Student: An arginine stands out on one helix of this site, a positive charge between two greasy neighbours. It belongs to our target, a nucleotidyltransferase family protein from Phenylobacterium: MMRRDEAIRRLKRGRRRLADLGVGRLFLYGSVARDQAAAGSDVDLLVDPADPAFSIFTLARVQQTCADLLGAPADVHDYDGYVRLAEFNRRVTPDLIRVF

The binder is an antibody Fv, starting as: VH: QVQLQQSGAELVKPGASVKLSCKASGYSITKSLMQWVKQRPGQGLEWIGEILPALGITNYNQKFKGKATLTVDTSSSTAYMQLSSLTSEDSAVYYCANRFLGTVYWGQGTTLTVSS VL: DVVMTQTPLSLPVSLGDQASISCRSSQSNENELELSRYHWYLQKPGQSPKLLIYKASNLLSGVPDRFSGSGSGTDFTLKISRVEAEDLGVYFCSQSGLDPTTFGGGTKLEIK

This is the structural model for those sequences.
């Protein structure tokens, strides 16, 4: 199972690689952010792009890069689209951690 | 190449219901929200609502609550909008659109005509 | 709801002219975790809208550099440095920062 502090450390090590893909900010949420992950849990992430060329195909590459860095499955979504949904924001924002 | 292919034009009578479809290809439908937008002739764009397919979360414009119902079938990569209790005010072009960095990809539109 | 007010409603031009379209929102974002989300679209006759600019000033890949966007707070501007025939149509601004997403009423860019 993935610990919160270990997830953050691994993702920070990859900051340069993620920035090269156009990631501006990266956020952790969900069970890993609460330090309550079960075995086999995905690591839930939000990306806020810095690069105007960032596309939904770039998002797929970011997800794979995060999974490689973590050694565990990652579930990556765009920050802007998700934090605007009231139901999602109410559930997620209290536990949201800015990784970088 | 991302493509949103919408169902064909519909001619329906007042009081009926219709279900419009929007098939996504070239990306995973679970990786973005799907929005629906109404455009009446000579008028601007009205946002109807959106669905997050990954979690089944819907978010409706209050104006369209009770009128529109949004669903997604992830196995067929198809989003649906059902419009109920149709009146002539529902005659419009309806677009589906992928919500990613604003709205990047739009379907071609489906023309709905409600006529007695 | 956030009201997006576009001016002008109609913008007659000659090819090669500069064009400027304004958009005002009735409110600004107050969410510290969220930036203002203002976008510009072009809709040509018989076509669906096409995104040109997102987050006020970022040109989408493939959009000619004669297009630019600017603004802050509640006031946003789209500019075209030299209008070409392919630029004609109806321009819409939108905001996606506060629910529900709303659109401006449109500006028709047309030949004099």
């Amino acid at each position: 199972m993935m610990r919160r502090d270990e997830a953050i450390r691994r993702l920070k090590r990859g900051r340069r690689r993620l920035a090269d893909l156009g990631v501006g900010r990266l956020f952790l949420y969900g069970s890993v952010a609460r330090d309550q992950a079960a075995a086999g849990s995905d690591v839930d992430l939000l990306v806020d792009p810095a690069d105007p060329a960032f596309s939904i195909f770039t998002l797929a590459r970011v997800q794979q890069t995060c999974a490689d860095l973590l050694g565990a499955p990652a579930d990556v979504h765009d920050y802007d689209g998700y934090v605007r949904l009231a139901e999602f924001n109410r559930r997620v924002t209290p536990d949201l951690i800015r990784v970088f | 190449q991302v493509q949103l292919q919408q169902s064909g034009a519909e001619l329906v009578k007042p009081g009926a219901s219709v279900k419009l479809s929007c098939k996504a290809s070239g990306y995973s439908i679970t990786k973005s929200l799907m929005q629906w937008v109404k455009q009446r002739p000579g008028q601007g764009l009205e946002w109807i609502g959106e669905i997050l397919p990954a979690l089944g979360i819907t978010n409706y414009n209050q104006k369209f609550k009770g009128k529109a119902t949004l669903t997604v079938d992830t196995s067929s990569s198809t989003a649906y909008m059902q419009l109920s209790s149709l009146t002539s005010e529902d005659s419009a072009v309806y677009y589906c659109a992928n919500r990613f960095l604003g709205t990047v990809y739009w379907g071609q539109g489906t023309t709905l005509t409600v006529s007695s | 709801d956030v009201v997006m007010t576009q001016t002008p409603l109609s913008l007659p031009v000659s090819l090669g002219d500069q064009a400027s379209i304004s958009c005002r929102s009735s409110q600004s974002n107050e969410n510290e975790l969220e930036l203002s989300r203002y976008h510009w679209y072009l809709q040509k006759p018989g076509q669906s809208p096409k995104l040109l600019i997102y987050k006020a000033s970022n040109l989408l890949s493939g959009v000619p550099d004669r297009f630019s966007g600017s603004g802050s707070g509640t006031d946003f501007t789209l500019k075209i440095s030299r209008v070409e025939a392919e630029d004609l149509g109806v321009y819409f601004c939108s905001q996606s920062g506060l629910d529900p997403t709303t659109f401006g009423g449109g500006t028709k860019l047309e030949i004099k």

Tutor: All structures and changes in binding here are computed predictions, with no measurement to confirm them. Numbering runs sequentially along each chain. HC and LC mark the binder's heavy and light chains, and unlabelled residues, like that arginine, Arg84, are the target's. Each round modifies the incumbent, the best design so far, and is compared with it.

Student: What does LC Pro100→Ser do in CDR-L3?

Tutor: It ranks higher and becomes the incumbent. The proline has no lasting contact, whereas the serine hydrogen-bonds to Arg84 through its backbone. Replacing proline frees an amide hydrogen and loosens the loop, which may help it fit the arginine.

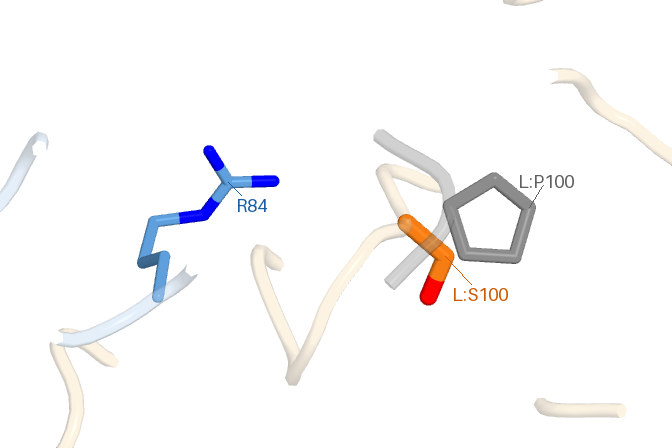
LC Pro100→Ser beside Arg84, with the old side chain gray, the new one orange and target residues blue. In every panel, a dashed line is a polar contact in that particular model; the text goes by what most predictions agree on, which may be fewer bonds.

Student: How about HC Leu52→Asp with LC Ser36→Asn, Lys55→Ser and Leu59→Thr?

Tutor: That ranks far lower, with no reliable binding pose. In the incumbent, HC Leu52 rests against Tyr82 and LC Lys55 forms a salt bridge with Asp48. Putting a charge against the ring or losing that pairing could each be costly.

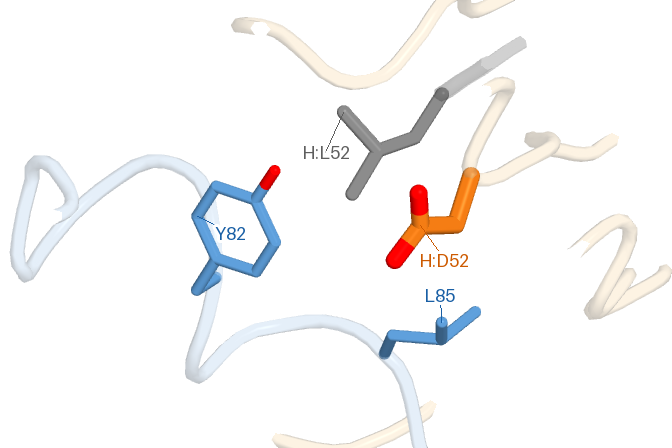
HC Leu52→Asp with Tyr82 and Leu85.

Student: And HC Leu101→Ile, in CDR-H3?

Tutor: The two rank about level, so the incumbent stays. Isoleucine keeps the packing against Pro49, Phe54 and Asp78, though the backbone hydrogen bond to Asp78 goes. This patch seems to accept either hydrophobic shape.

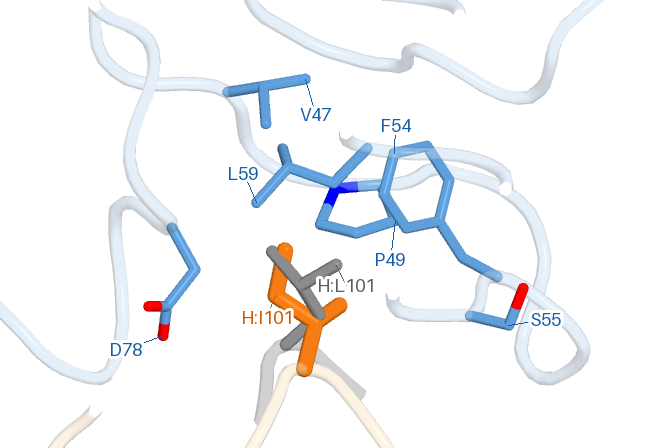
HC Leu101→Ile among Pro49, Phe54, Leu59 and Asp78.

Student: What about HC Ile57→Pro with LC Leu35→Phe and Leu59→Val?

Tutor: Together they rank far lower. HC position 57 trades Leu85 for Glu87, LC Phe35 reaches Arg84 as well as Val83, and LC position 59 loses its faint touch on Pro52. Proline may distort CDR-H2, or the ring may crowd the arginine.

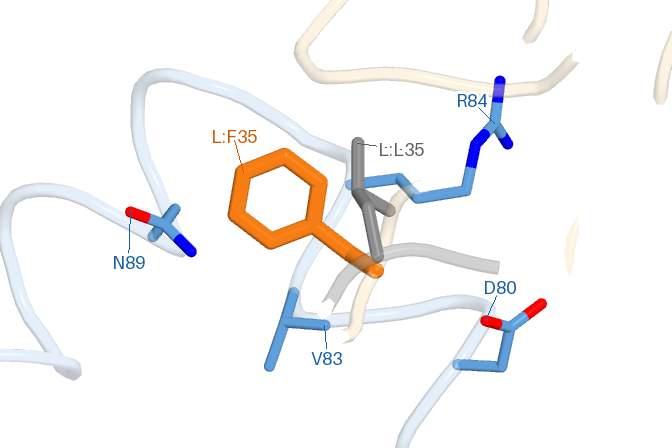
LC Leu35→Phe near Asp80, Val83, Arg84 and Asn89.

Student: Suppose we make LC Gly97→Thr.

Tutor: It ranks lower. The glycine's backbone hydrogen-bonds to Arg84, while threonine holds no steady contact, and the salt bridge from HC Arg99 to Asp80 also disappears. CDR-L3 may need glycine's flexibility or small size here.

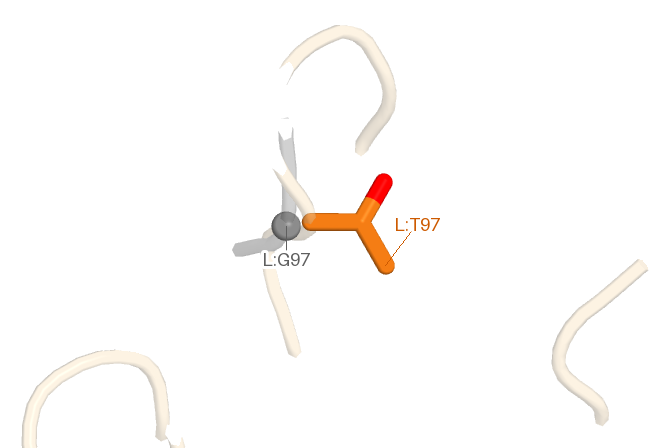
LC Gly97→Thr, with the old binder overlaid on the new pose.

Student: What comes of HC Ala54→Asp with LC Tyr54→Arg, Leu98→Tyr and Asp99→Glu?

Tutor: This set ranks higher and is carried forward. In CDR-H2, alanine only grazes Tyr82, but aspartate packs against it and hydrogen-bonds to it, a natural match for a tyrosine hydroxyl. LC Tyr98 keeps Arg84 and Asn89 and exchanges Ala86 for Val83. Meanwhile LC position 99 loses its bonds to Arg84 and Ala86, and LC position 54, in the framework, loosens on Pro52. The new hydrogen bond may help, but no substitution can be credited alone.

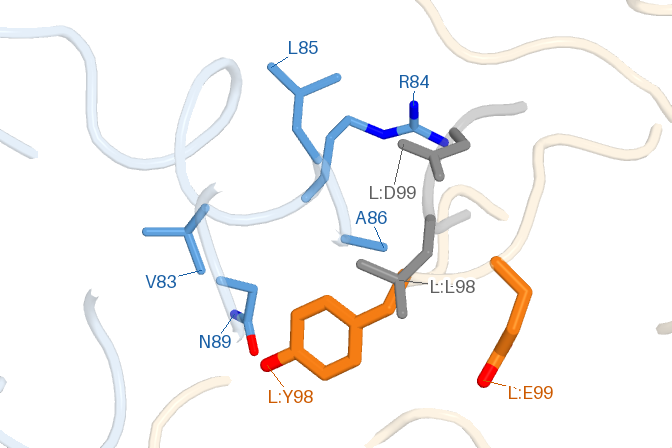
LC Leu98→Tyr and Asp99→Glu along Val83, Arg84, Ala86 and Asn89.

Student: How do HC Ile57→Lys, Phe100→Ile and Leu101→Asn fare with LC Leu60→Ala?

Tutor: They rank far lower. HC Phe100 spans Ile56, Leu59 and Asp78, while isoleucine reaches only Ile56. HC Asn101 keeps the backbone bond to Asp78 but gives up Ile56 and Leu59. HC Lys57 loses Glu87, and LC Ala60 scarcely meets Pro52. Poorer coverage of the hydrophobic patch is a plausible cause.

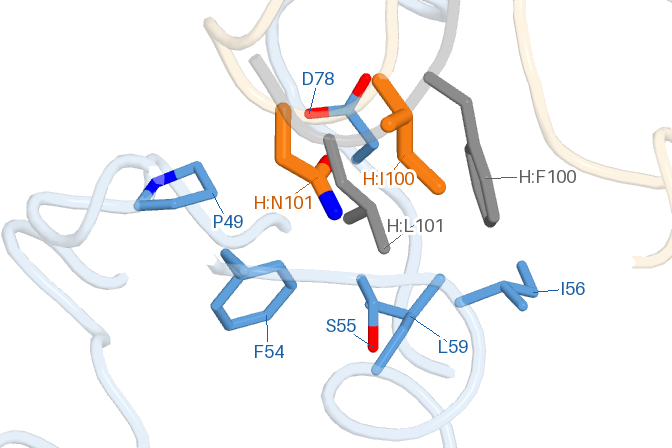
HC Leu101→Asn and Phe100→Ile facing Phe54, Ile56, Leu59 and Asp78.

Student: And HC Leu33→Arg and Tyr105→Gly, with LC Ser96→Asp and Tyr98→Phe?

Tutor: The result ranks far lower. HC Arg33 bonds to the backbone of Gly81 but brings positive charge close to Arg84, where leucine simply packs. LC Phe98 loses Val83 and Asn89, and HC Gly105 loses a light touch on Ile56. LC Asp96 does engage Arg84, but repulsion and lost packing may outweigh that.

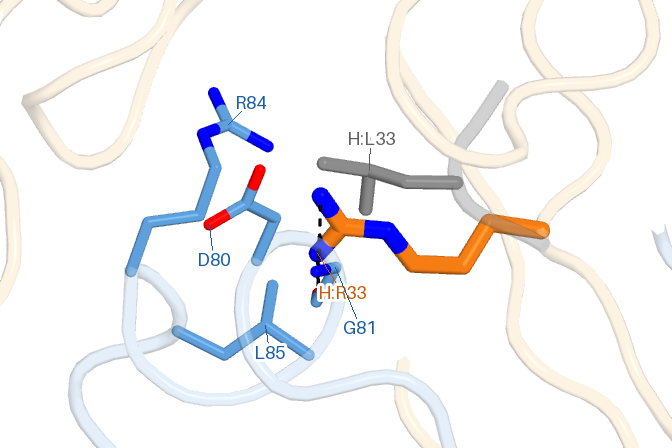
HC Leu33→Arg near Asp80, Gly81, Arg84 and Leu85.

Student: What happens with LC Gly97→Ile?

Tutor: It ranks far lower. Isoleucine merely brushes Arg84, and the backbone hydrogen bond is gone, as with threonine. Both branch next to the backbone, which suggests that this loop cannot accommodate such a shape, polar or not.

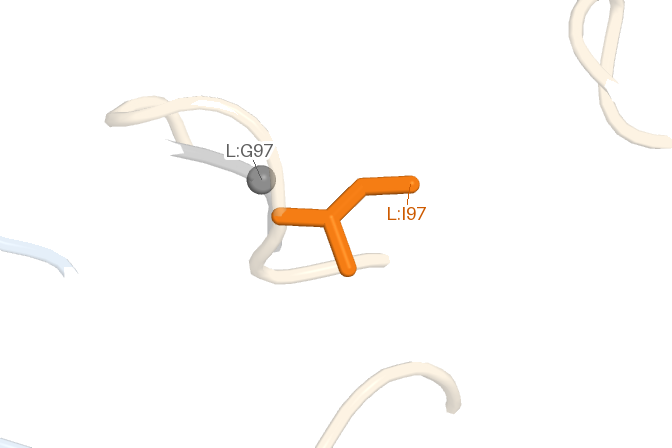
LC Gly97→Ile, with the old binder overlaid on the new pose.

Student: And next door, LC Tyr98→Pro?

Tutor: Proline ranks lower. It packs against Ala86 and forms a backbone hydrogen bond with it, but surrenders the tyrosine's contacts with Val83, Arg84 and Asn89. The broad ring's coverage of this helix appears to be worth more.

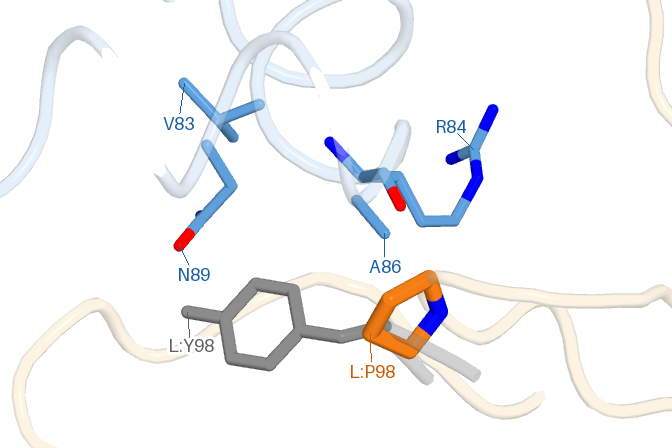
LC Tyr98→Pro beside Val83, Arg84, Ala86 and Asn89.

Student: What about HC Thr103→Arg with LC Glu34→Val and Arg37→Asn?

Tutor: The combination ranks higher and takes over as incumbent. In CDR-L1, Val34 settles against Val83, replacing the glutamate's packing and hydrogen bond with Tyr79. LC Asn37, just touching Asp80, removes a positive charge near Arg84. HC Arg103 skims Pro52 and Ala53, where threonine has no stable contact, and HC Lys31 gains hydrogen bonds to Gln63 and Val76. Less repulsion and a hydrophobic match could both contribute, though neither is isolated.

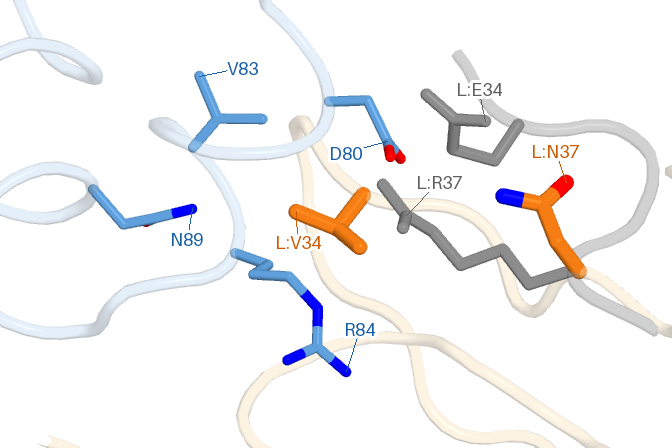
LC Glu34→Val and Arg37→Asn near Asp80, Val83 and Arg84, with the old binder overlaid on the new pose.

Student: Take HC Leu55→Phe and Ile57→Leu, plus LC Asn31→Gln and Leu33→Phe.

Tutor: That design ranks lower. HC Phe55 adds His77 to Tyr82 and Phe88, and LC Phe33 keeps leucine's contacts with Tyr79, Thr93 and Leu96. However, the longer LC Gln31 loses the hydrogen bond to Asn89, and HC Leu57 shifts from Leu85 to Phe88. Exact reach may matter more than added bulk.

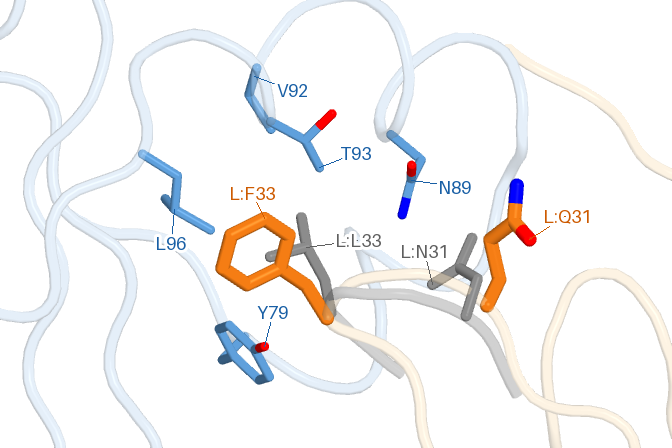
LC Leu33→Phe and Asn31→Gln with Tyr79, Asn89, Thr93 and Leu96.

Student: What of HC Leu33→Glu and Leu101→Val, with LC Asn31→Asp and Tyr98→Glu?

Tutor: They rank far lower, and no trustworthy pose emerges. Acids replace residues that meet Leu85, Asn89 and the Arg84 helix face, while valine shortens the side chain lying on Phe54 and Leu59. Charges are costly to bury, which may outweigh any attraction to Arg84.

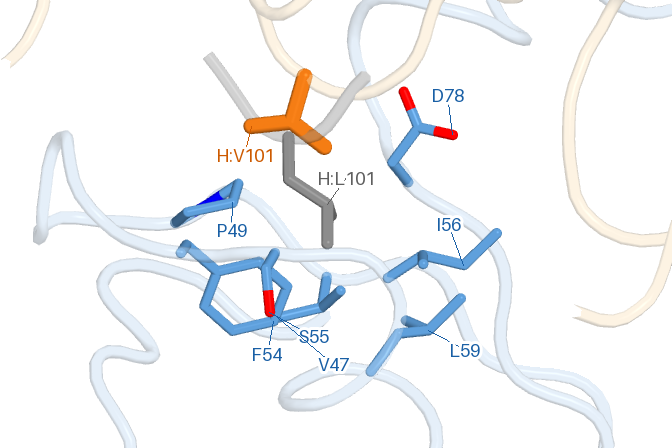
HC Leu101→Val near Phe54, Leu59 and Asp78.

Student: And HC Arg103→Tyr alone?

Tutor: Tyrosine ranks lower. It loses only glancing contacts with Pro52 and Ala53, which hardly explain the drop. The effect may be indirect, since HC Asp54 and Leu55 lose packing on Tyr82 and HC Leu101 loses its bond to Asp78.

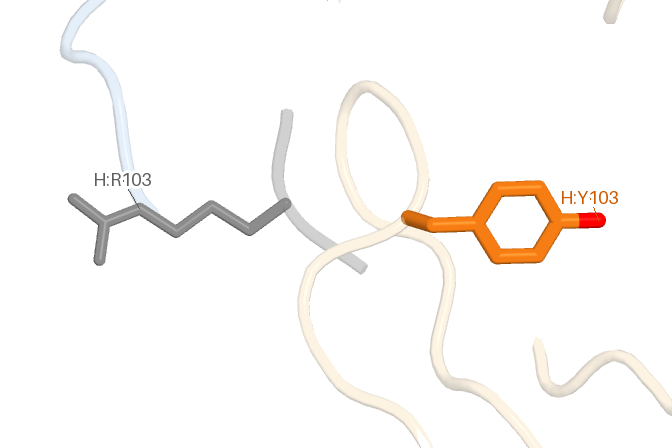
HC Arg103→Tyr, with the old binder overlaid on the new pose.

Student: How about HC Leu52→Ile with LC Arg54→Tyr, Leu60→Gln and Glu99→Asp?

Tutor: This ranks far lower, although each position keeps or gains contacts. HC Ile52 adds Phe88, and LC Tyr54 bonds to the backbone of Pro52. LC Asp99 adds a bond to Ala86 while keeping the backbone link to Arg84 that the glutamate has by now acquired. LC position 60 stays out of contact. The cause is unclear, though HC Asp54 loses packing on Tyr82 and approaches the like-charged Asp75.

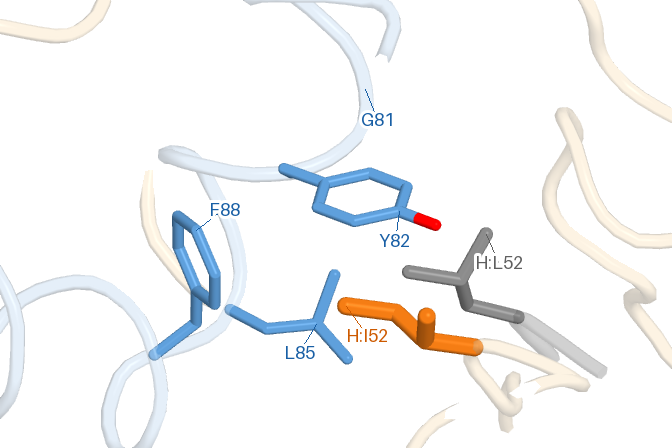
HC Leu52→Ile among Gly81, Tyr82, Leu85 and Phe88.

Student: And HC Tyr27→Leu, Asn59→Leu and Phe100→Ser, with LC Asn58→Leu?

Tutor: These rank far lower, without a dependable pose. The asparagines have little or no contact to lose, but HC Tyr27 and Phe100 both cover Ile56, and the latter also covers Leu59 and Asp78. Removing both rings probably undermines that patch.

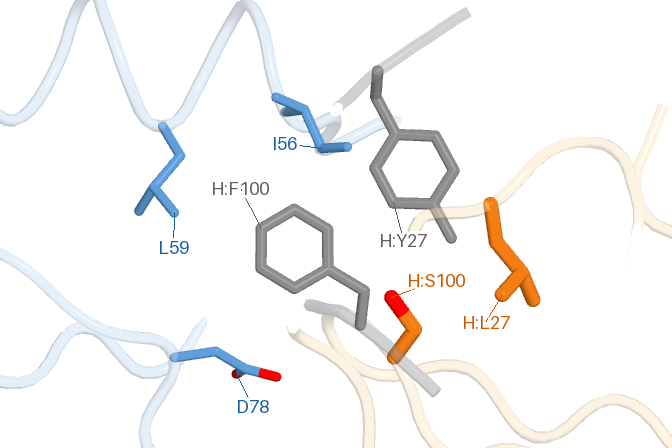
HC Phe100→Ser and Tyr27→Leu facing Ile56, Leu59 and Asp78.

Student: Which design comes out best overall?

Tutor: The incumbent from round eleven, which ranks far higher than the start and has a confidently predicted interface. It carries HC Ala54→Asp and Thr103→Arg, with LC Glu34→Val, Arg37→Asn, Tyr54→Arg, Leu98→Tyr, Asp99→Glu and Pro100→Ser. Its sequence is: VH: QVQLQQSGAELVKPGASVKLSCKASGYSITKSLMQWVKQRPGQGLEWIGEILPDLGITNYNQKFKGKATLTVDTSSSTAYMQLSSLTSEDSAVYYCANRFLGRVYWGQGTTLTVSS VL: DVVMTQTPLSLPVSLGDQASISCRSSQSNENELVLSNYHWYLQKPGQSPKLLIRKASNLLSGVPDRFSGSGSGTDFTLKISRVEAEDLGVYFCSQSGYESTTFGGGTKLEIK

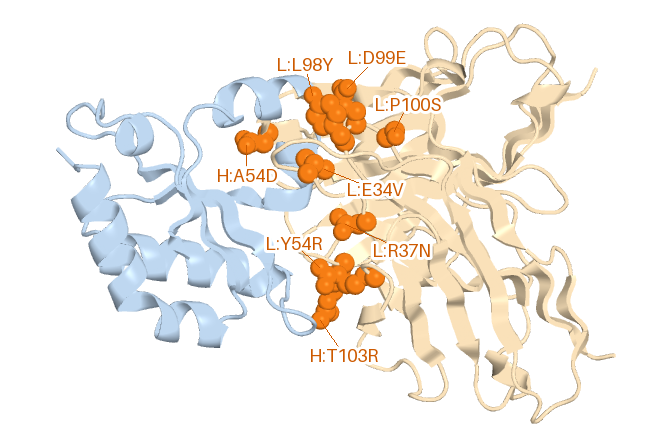
The final complex, with the target pale blue, the binder pale orange and side chains that differ from the start as orange spheres.

Student: So what does this target want from a binder?

Tutor: The predictions favor surrounding Arg84 with hydrogen bonds from CDR-L3, with glycine at LC 97, tyrosine at LC 98 and serine at LC 100, plus a salt bridge from HC Glu50. They also favor hydrophobic cover on two patches: HC Tyr27, Phe100 and Leu101 over Phe54, Ile56 and Leu59, and HC Leu33, Leu52, Leu55 and Ile57 over Tyr82, Leu85 and Phe88.

Around these, the best model pairs HC Lys31 with Asp75 and Gln63, HC Asp54 with Tyr82 and His77, HC Arg99 with Asp80, LC Asn31 with Asn89, and LC Val34 with Val83. Arginine is preferred to tyrosine at HC 103.

Single substitutions argue against branched residues at LC 97 and proline at LC 98 or 100. Less certainly, since the evidence comes from combined changes, avoid shrinking HC Phe100, putting charges on the hydrophobic patches, or adding positive charge beside Arg84.